# A nanobody against dephospho-CoA kinase

The target is dephospho-CoA kinase from Ignicoccus, an enzyme that catalyses the last step of coenzyme A synthesis. The binder is a nanobody, numbered sequentially along its chain rather than by an antibody convention.

Target sequence: MVKLIIVTTGLPGSGKGTFAKVAEQLKIPVIVMGDIVRSEVVRRGLDLTPENIRRVALQLREEEGSIAVAKRVAEKIRGLESCAVVIDGVRSLDEVEVFRKLGKVVIISIEAPFEVRLGRVLKRGRVDDVSEEELRKRDELEISLGIDKVMRNAEIVIENVSTLQDFVDKSKRLLSELLRTYCY

Starting nanobody: QVQLQESGGGLVQAGGSLRLSCAASGRTFRPNLMGWYRQAPGKERELVATITFLGDTKYADSVRGRFTIARDNAKNTVYLQMNSLNPEDTAVYYCNARRKFLVLGEEYDYWGQGTQVTVSS

Modelled complex:
């Protein structure tokens, strides 16, 4: 039975994907909120296209409310044999409250300064539309959708401001400490 | 609201030991940094020791080798073991917890009410 539910949050370029990979290396299951929507697209007999994914996400919210995806994640959590789980892609405190009914929730904010995140985004892209201004607009959009409220409720902040290996090591140390605290 | 509750202070003879405890209220509160500060009469408050959630420690030079800070993350509690106490250690000891939100640019400090430590010669 899951005892520890780790909710990750962070702005684009912060390192959530790397954190999730470290969790998987430690045999901690990772549930991505978006994968629930993709699974529902397949269940409805639809092709996995961006348009169908968007449409089904909207339909779930219309039919079942703002926590539709979180309810499905909760059912997956109930079926896990692991002591801990990482939930990636949570966007609201309402979703967090669904998970608090199942176990101990720890919200981890994965953070890097704007300049560091900009450097990472520019390495991937070579076009000016992946500019300082575009990243600012993306950050503002995420904040307007409520990520700042989830971040303010984070119990733990982990900084991703140095090398990849530094962040991997910090992530391993943090996840190992959480397992020791709540699972062993 | 977050509250810090110190315990373990008191009167002790020089050369003796005390162990301070500080429990943070609020079961969802896990500050990144916890520590101890002290303030002797007529002096400014000074750092004694800090410890991160991951166990990384820092000590003031005046207490290095005599004091040990430890943290129990499950109980959200920090401890200060004080050995080989001398009269210069006499002070009010304050527990501190800090939350820093790098991206949001916000920092919150929480302080306990303090516990008196008196070392007689």
């Amino acid at each position: 039975m899951v005892k520890l539910i780790i909710v990750t949050t962070g702005l684009p370029g912060s390192g959530k994907g790397t954190f999730a990979k470290v969790a998987e290396q430690l045999k901690i299951p990772v549930i991505v909120m978006g994968d629930i929507v993709r699974s529902e697209v397949v269940r409805r007999g639809l092709d996995l296209t961006p348009e169908n994914i968007r449409r089904v996400a909207l339909q779930l919210r219309e039919e079942e409310g703002s926590i539709a995806v979180a309810k499905r994640v909760a059912e997956k959590i109930r079926g896990l044999e692991s002591c801990a789980v990482v939930i990636d892609g949570v966007r609201s405190l309402d979703e967090v409250e669904v998970f608090r009914k199942l176990g101990k929730v720890v919200i981890i904010s994965i953070e890097a300064p704007f300049e560091v995140r900009l450097g990472r985004v520019l390495k991937r892209g070579r076009v000016d539309d992946v500019s300082e201004e575009e990243l600012r607009k993306r950050d503002e959009l995420e904040i307007s959708l409520g990520i700042d409220k989830v971040m303010r409720n984070a119990e733990i902040v982990i900084e991703n401001v140095s090398t990849l290996q530094d962040f991997v090591d910090k992530s391993k140390r943090l996840l190992s400490e959480l397992l020791r605290t709540y699972c062993y | 609201q977050v509250q810090l509750q110190e315990s373990g202070g008191g009167l002790v003879q020089a050369g003796g030991s005390l162990r301070l405890s500080c429990a943070a209220s609020g079961r969802t509160f896990r500050p990144n940094l916890m520590g101890w500060y002290r303030q002797a009469p007529g002096k400014e408050r000074e750092l004694v020791a800090t410890i991160t959630f991951l166990g990384d420690t820092k000590y003031a030079d005046s207490v290095r080798g005599r004091f040990t800070i430890a943290r129990d993350n499950a109980k959200n509690t920090v401890y200060l073991q004080m050995n080989s106490l001398n009269p210069e250690d006499t002070a009010v000891y304050y527990c501190n917890a800090r939350r820093k939100f790098l991206v949001l640019g916000e920092e919150y400090d929480y302080w306990g009410q303090g516990t008196q430590v008196t070392v007689s010669s």

The site on the target spans strand residues Glu111 and Glu155 to Val157, a helix bearing Met151 and Arg152, and another running through Arg173, Glu177 and Arg180. All structures and outcomes here are computed predictions, unverified by measurement.

Each mutant is built on, and compared with, the best design so far, called the reference. Edited positions always belong to the binder, and their contact partners to the target.

## T28V + G55Y

Thr28 in CDR1 rests against Glu155, while Gly55 in CDR2 makes no lasting contact. When introduced together, T28V + G55Y are predicted to improve binding, and this mutant becomes the reference.

Val28 only grazes the target, but Tyr55 lies against Glu177 and hydrogen-bonds to it and Arg180. The tyrosine's reach to this helix is the likelier source of the gain, though neither edit is tested alone.

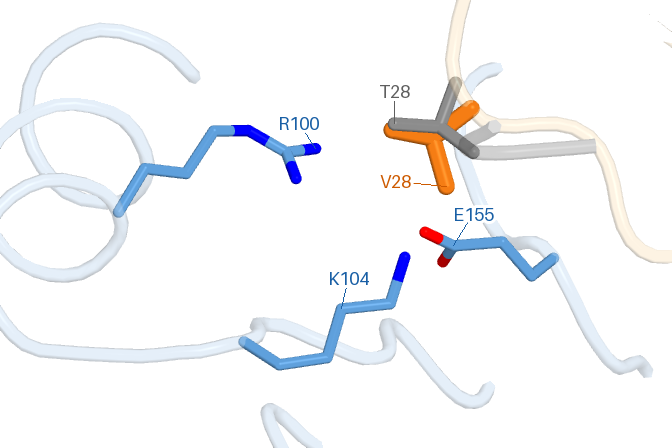
T28V near target Arg100, Lys104 and Glu155, with the old side chain gray, the new one orange and target residues blue. Throughout, dashed lines are the polar contacts of just the one model drawn; some don't hold up in repeat predictions, and the text doesn't count them.

## V28T + R99N

Val28 skims Arg100, Lys104 and Glu155, and Arg99 in CDR3 hydrogen-bonds to the backbone of Arg152 and Ala154. With V28T + R99N, the binder is expected to grip the target worse, so the reference stays.

Thr28 regains its contact with Glu155, while Asn99 hardly reaches Ala154 and Glu155. The lost backbone bonds may matter, but so may the reversal at 28.

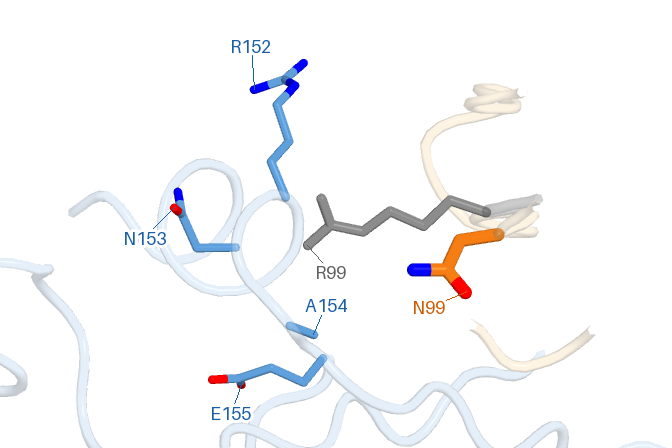
R99N beside target residues Arg152 to Glu155.

## N32Q + D56G + F101Y

Asn32 in CDR1 hydrogen-bonds to the Val157 backbone, and Asp56 in CDR2 forms a salt bridge with Arg173. Phe101 in CDR3 lies against Met151, Arg152 and Val157. If the binder undergoes these edits, its complex is predicted to form less readily, and they are dropped.

The mutant cannot be placed reliably. Glycine necessarily gives up the salt bridge, but any of the edits could contribute.

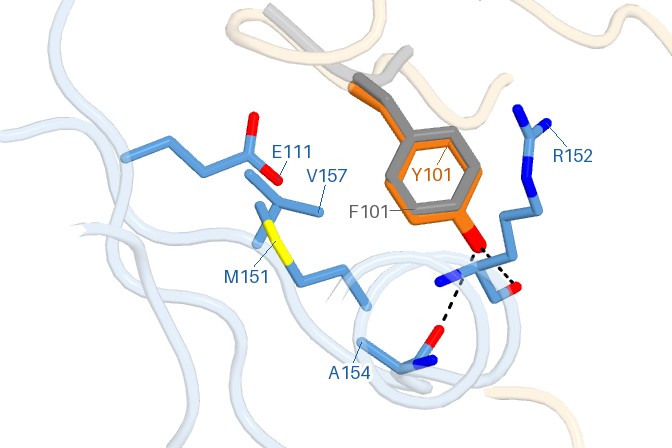
F101Y among target Glu111, Met151, Arg152, Ala154 and Val157.

## Y55L + R99G

Tyr55 bonds to Glu177 and Arg180, and Arg99 to the target's backbone. Y55L + R99G has essentially no effect on predicted binding, and the reference is kept.

Leu55 just brushes Glu177, Gly99 has no stable partner, and the binder's Glu106 now leans on Arg152. The contacts do not explain why the losses cost so little, but neither side chain appears indispensable.

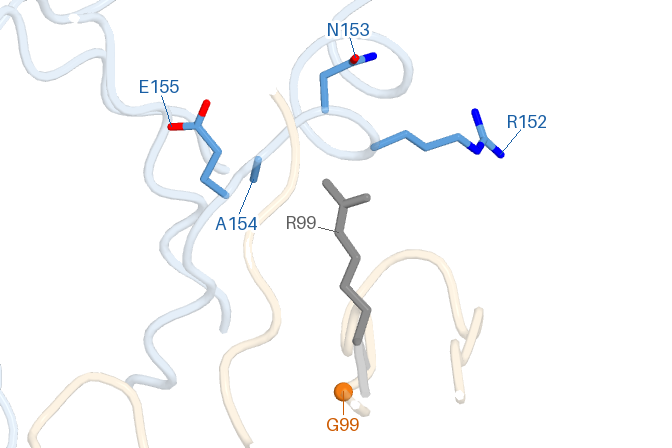
R99G next to target Arg152, Asn153, Ala154 and Glu155.

## V103A

Val103 in CDR3 touches Leu11, Glu111 and Met151, and its backbone hydrogen-bonds to Glu111. With V103A, the modelled binder grips the target better and becomes the reference.

Ala103 keeps the backbone bond and the Leu11 contact. The binder's Phe101 gains contact with Glu111 and its Leu104 with Met151, although Tyr55 loses its bond to Arg180. A smaller side chain may let its neighbours settle closer.

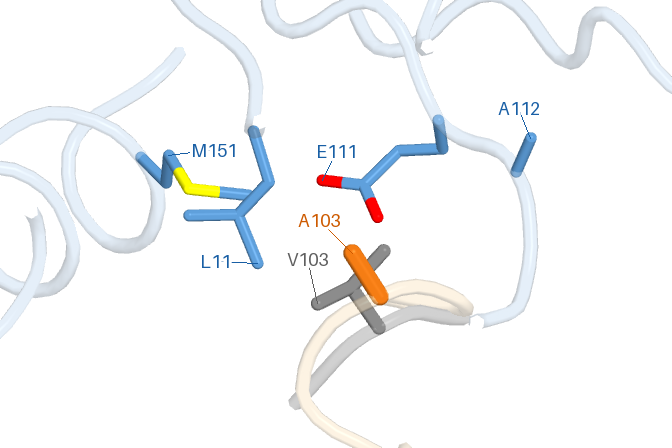
V103A with target Leu11, Glu111, Ala112 and Met151.

## F29N + F101N

Phe29 in CDR1 rests on Glu155, and Phe101 now covers Glu111, Met151, Arg152 and Val157. After F29N + F101N, the complex is expected to form less readily, so the reference stands.

Asn29 shifts to Asn153. Asn101 hydrogen-bonds to Glu111 but leaves the ring's other partners, and Ala103 loses its backbone bond. The new polar contacts may not repay these losses.

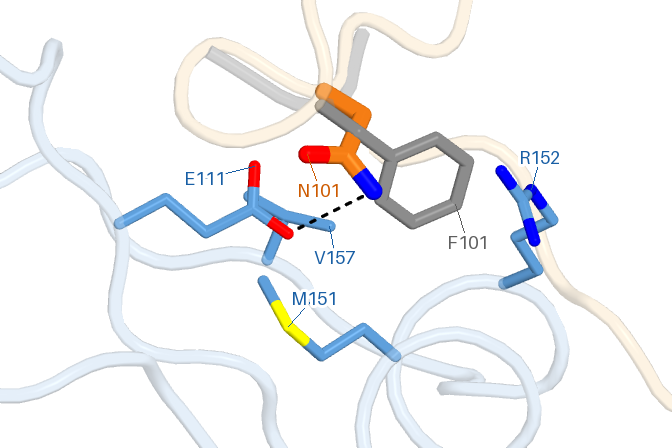
F101N facing target Glu111, Met151, Arg152 and Val157.

## L104P

Leu104 in CDR3 sits against Asp148, Met151 and Arg152. Introducing L104P severely impairs predicted binding, and the edit is discarded.

No dependable pose emerges. Proline lacks leucine's reach and constrains the backbone, so it probably sacrifices packing on this helix, the shape of the loop, or both.

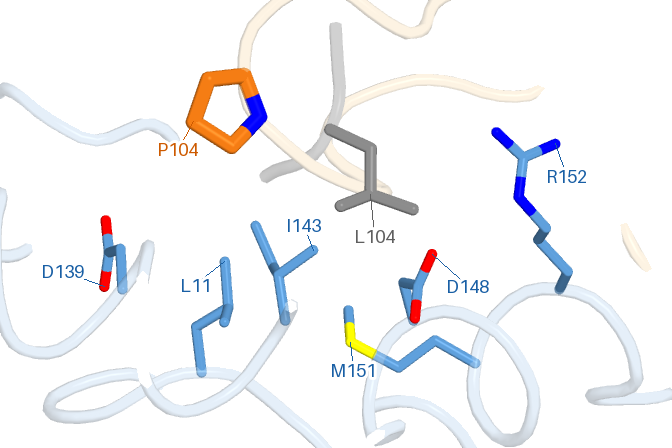
L104P near target Asp148, Met151 and Arg152.

## R30S + L54T + L102V

Arg30 in CDR1 scarcely meets Glu155. Leu54 in CDR2 touches Arg173 and Leu174, with a backbone bond to Arg173. Leu102 in CDR3 contacts Glu111, Ala112, Pro113 and Glu159. With these edits, the binder is predicted to grip better, making this the new reference.

Ser30 remains peripheral, Thr54 hydrogen-bonds to Arg173 with the same packing partners, and Val102 gives up only Glu159. The binder's Asn32 engages Ile156 and the Val157 backbone, and Tyr55 recovers Arg180. Smaller side chains may seat the loops better, though no single edit can be credited.

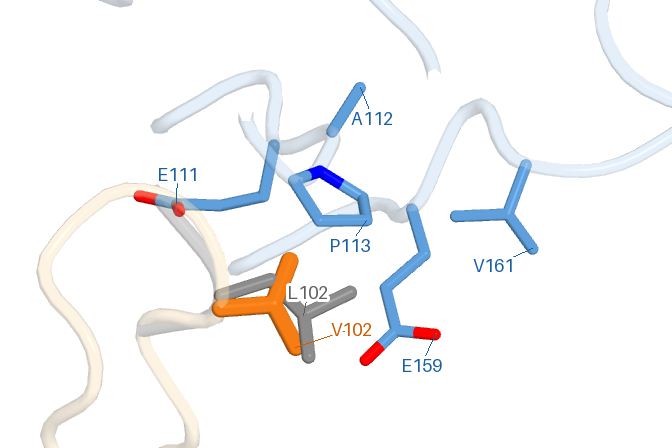
L102V alongside target Glu111, Ala112, Pro113 and Glu159.

## V28E + S30K

Val28 now has no persistent contact, and Ser30 lightly touches Glu155, Ile156 and Tyr182. If the binder undergoes V28E + S30K, the modelled complex forms far less readily, and the reference is unchanged.

Glu28 makes a salt bridge with Lys104, and Lys30 pairs backbone to backbone with Glu155. However, the binder's Asn32 loses Ile156 and its bond to Val157. The new contacts may pull CDR1 out of a better arrangement.

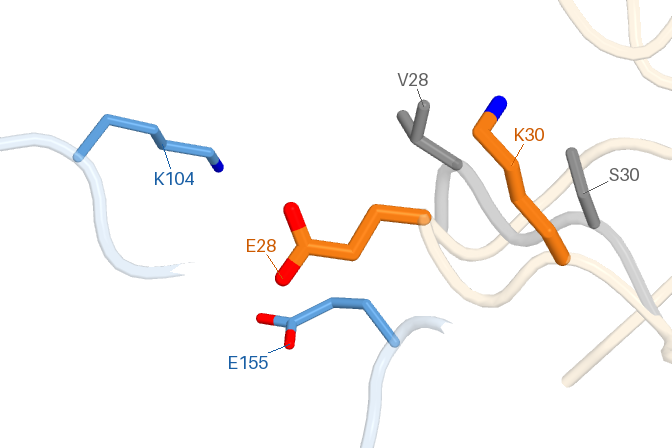
S30K and V28E near target Lys104 and Glu155, with the old binder laid onto the new pose.

## P31E + F101Y

Pro31 in CDR1 grazes Glu155, while Phe101 lies between Glu111 and Arg152, also touching Met151 and Val157. P31E + F101Y is predicted to impair binding greatly and is not kept.

Tyr101 leaves Met151 and hydrogen-bonds to the Arg152 backbone, a bond the binder's Arg99 loses. Glu31 gains nothing. It may loosen the loop or be repelled by Glu155, but its share of the loss is unknown.

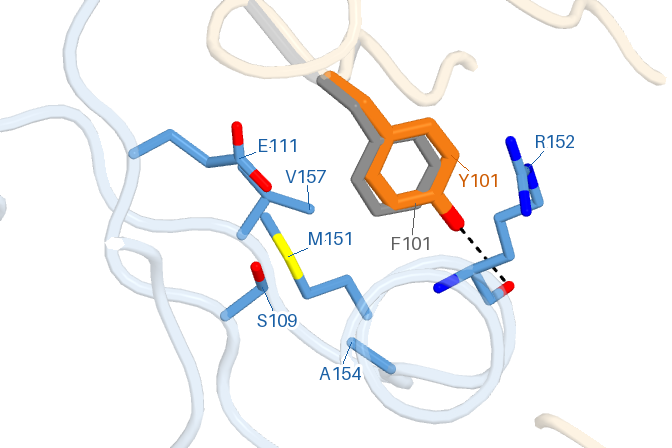
F101Y with target Glu111, Met151, Arg152 and Val157.

## V28W + L104N

Val28 is largely free of the target, whereas Leu104 lies along Asp148, Met151 and Arg152. With V28W + L104N, the computed grip is far worse, so the reference holds.

The mutant's placement is uncertain. Polar asparagine is plausibly a poor partner for Met151, in line with the earlier loss of this leucine, though the bulky tryptophan could also interfere.

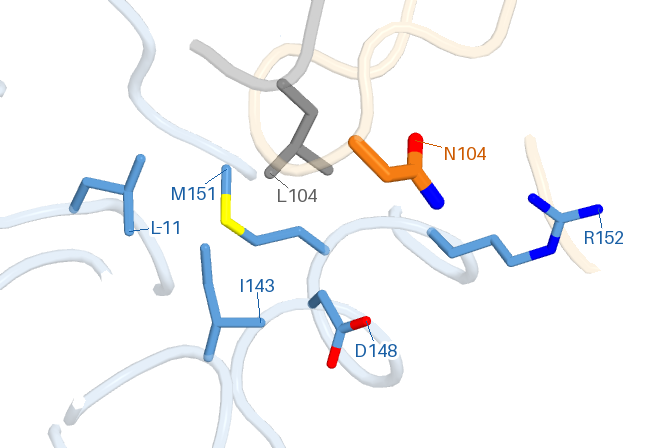
L104N amid target Leu11, Ile143, Asp148, Met151 and Arg152.

## F29L + F53L + R99S

Phe29 touches Glu155, and Arg99 bonds to the backbone of Arg152 and Ala154. Phe53 in CDR2 nestles among Ile156, Leu174, Glu177 and Leu178. With these changes, the complex is expected to form much less readily, and none is carried forward.

No convincing pose is found. Leucine may underfill the mostly hydrophobic patch that Phe53 covers, but the other edits confound that reading.

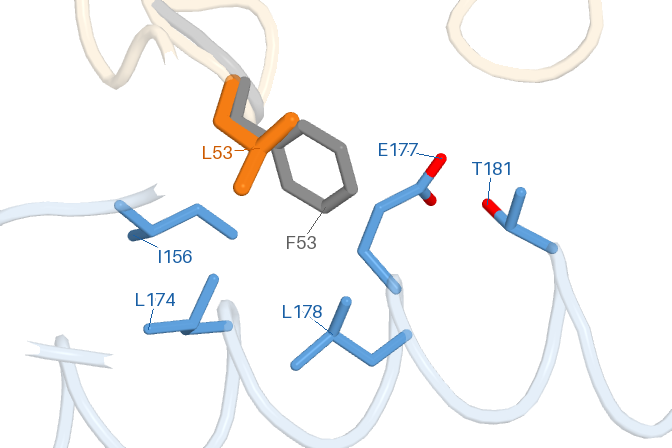
F53L near target Ile156, Leu174, Glu177 and Leu178, with the mutant laid onto the reference's pose.

## F101H + V102L + A103V

In CDR3, Phe101 spans Glu111, Met151, Arg152 and Val157, while Val102 and Ala103 both make backbone bonds to Glu111. Together, these edits leave predicted binding about the same, and the reference remains.

His101 hydrogen-bonds to Glu111 and the Met151 backbone, and the larger residues at 102 and 103 keep their backbone bonds. The binder's Asn32 loses its bond to Val157, and Leu104 leaves Asp148. Gains and losses may cancel.

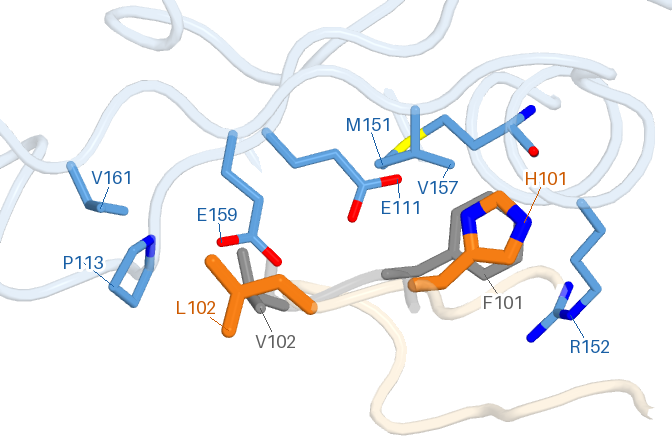
F101H and V102L with target Glu111, Pro113, Met151, Val157 and Glu159.

## S30R + R99F

Ser30 sits loosely by Glu155, Ile156 and Tyr182, and Arg99 still bonds to the target's backbone. With S30R + R99F, the binder is predicted to grip far worse, so both edits are set aside.

The model offers no trustworthy pose. Arginine restores a positive charge near Lys104, and phenylalanine cannot make Arg99's hydrogen bonds. This mutant alone cannot separate those effects.

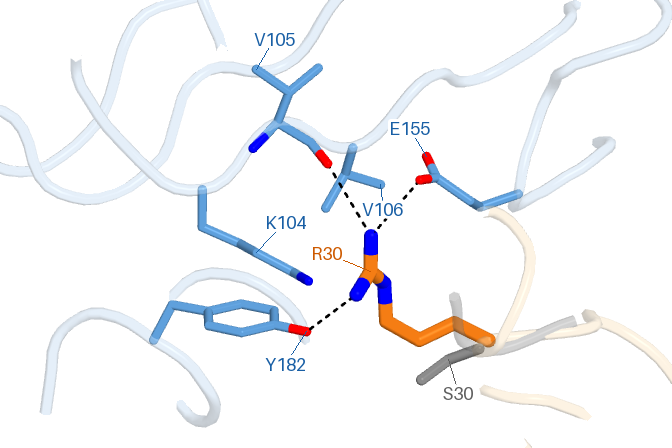
S30R near target Lys104, Glu155 and Tyr182.

## R27K + F53H + K100N

Arg27 in CDR1 forms a salt bridge with Glu97, close to the like-charged Arg100. Phe53 fills its patch by Leu174 and Leu178, and Lys100 in CDR3 only skirts Glu111, Val157 and Glu159. After these edits, the modelled complex forms far less readily, and the reference is retained.

The pose is again unresolved. Polar histidine probably suits the leucine-lined patch poorly, although it is not tested alone.

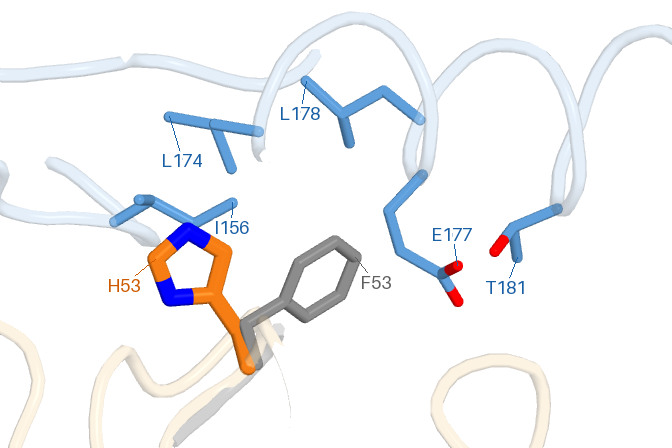
F53H by target Ile156, Leu174, Glu177 and Leu178, with the mutant laid onto the reference's pose.

## R99F + F101H

Arg99 bonds to the backbone of Arg152 and Ala154, and Phe101 rests on Glu111, Met151, Arg152 and Val157. When introduced together, R99F + F101H improve predicted binding, and this mutant takes over as the reference.

Phe99 lies against Glu155, and His101 touches and hydrogen-bonds to Glu111. The binder's Asn32 trades its Val157 bond for backbone pairing with Glu155, while Asn73 reaches Thr181 and Val102 reaches Glu159. Both edits appeared earlier without a gain, so their value seems to depend on the accompanying residues.

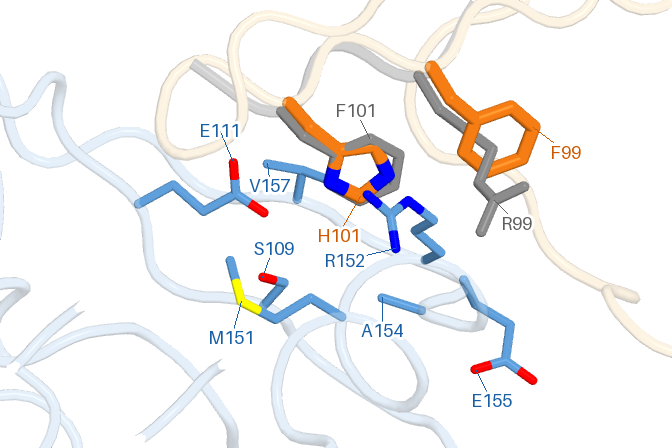
F101H and R99F with target Glu111, Met151, Arg152, Glu155 and Val157.

## H101E

His101 lies against Glu111 and hydrogen-bonds to it. With H101E, the binder is expected to grip far worse, and the edit is rejected.

No reliable pose results. Glutamate likely replaces a hydrogen bond with repulsion from the negatively charged Glu111.

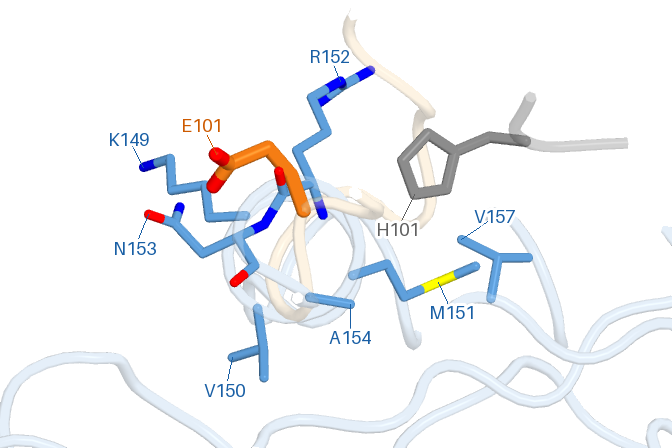
H101E near target Met151, Arg152 and Val157, with the mutant laid onto the reference's pose.

## What the target wants from a binder

The best design carries T28V + R30S + L54T + G55Y + R99F + F101H + L102V + V103A. It is predicted to bind far better than the start, with a confidently modelled interface.

Final nanobody: QVQLQESGGGLVQAGGSLRLSCAASGRVFSPNLMGWYRQAPGKERELVATITFTYDTKYADSVRGRFTIARDNAKNTVYLQMNSLNPEDTAVYYCNARFKHVALGEEYDYWGQGTQVTVSS

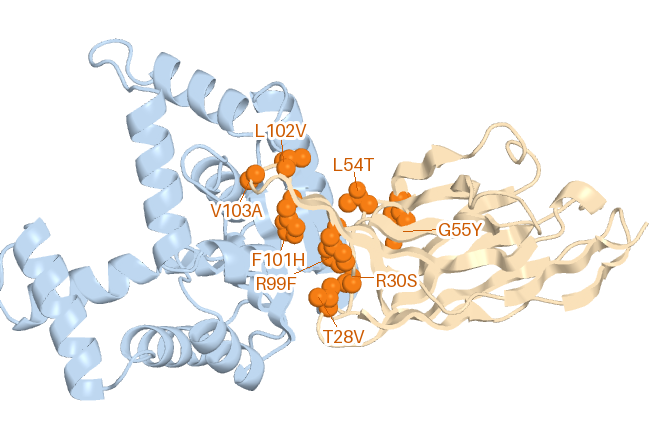
The whole final complex, with the target pale blue, the binder pale orange and side chains that differ from the start as orange spheres.

In CDR3, the predictions favor a loop organized around the target's Glu111. His101 offers a side-chain hydrogen bond, while compact Val102 and Ala103 bond through their backbones. Leu104 supplies hydrophobic packing on the Met151 helix, and Glu106 pairs with Arg152. Position 99 need not be positive, as phenylalanine serves alongside His101.

In CDR2, they favor a hydrophobic ring at 53 against the target's Ile156, Leu174 and Leu178. Thr54 and Asp56 engage Arg173, and Tyr55 reaches Glu177 and Arg180, though it appears less essential. In CDR1, they favor modest side chains at 28 and 30, with Asn32 against the Glu155 strand.

The clearest things to avoid are glutamate at 101 and proline at 104. Evidence from combined edits also argues against replacing Phe53, tyrosine at 101, asparagine at 104, and bulky or charged residues at 28 and 30.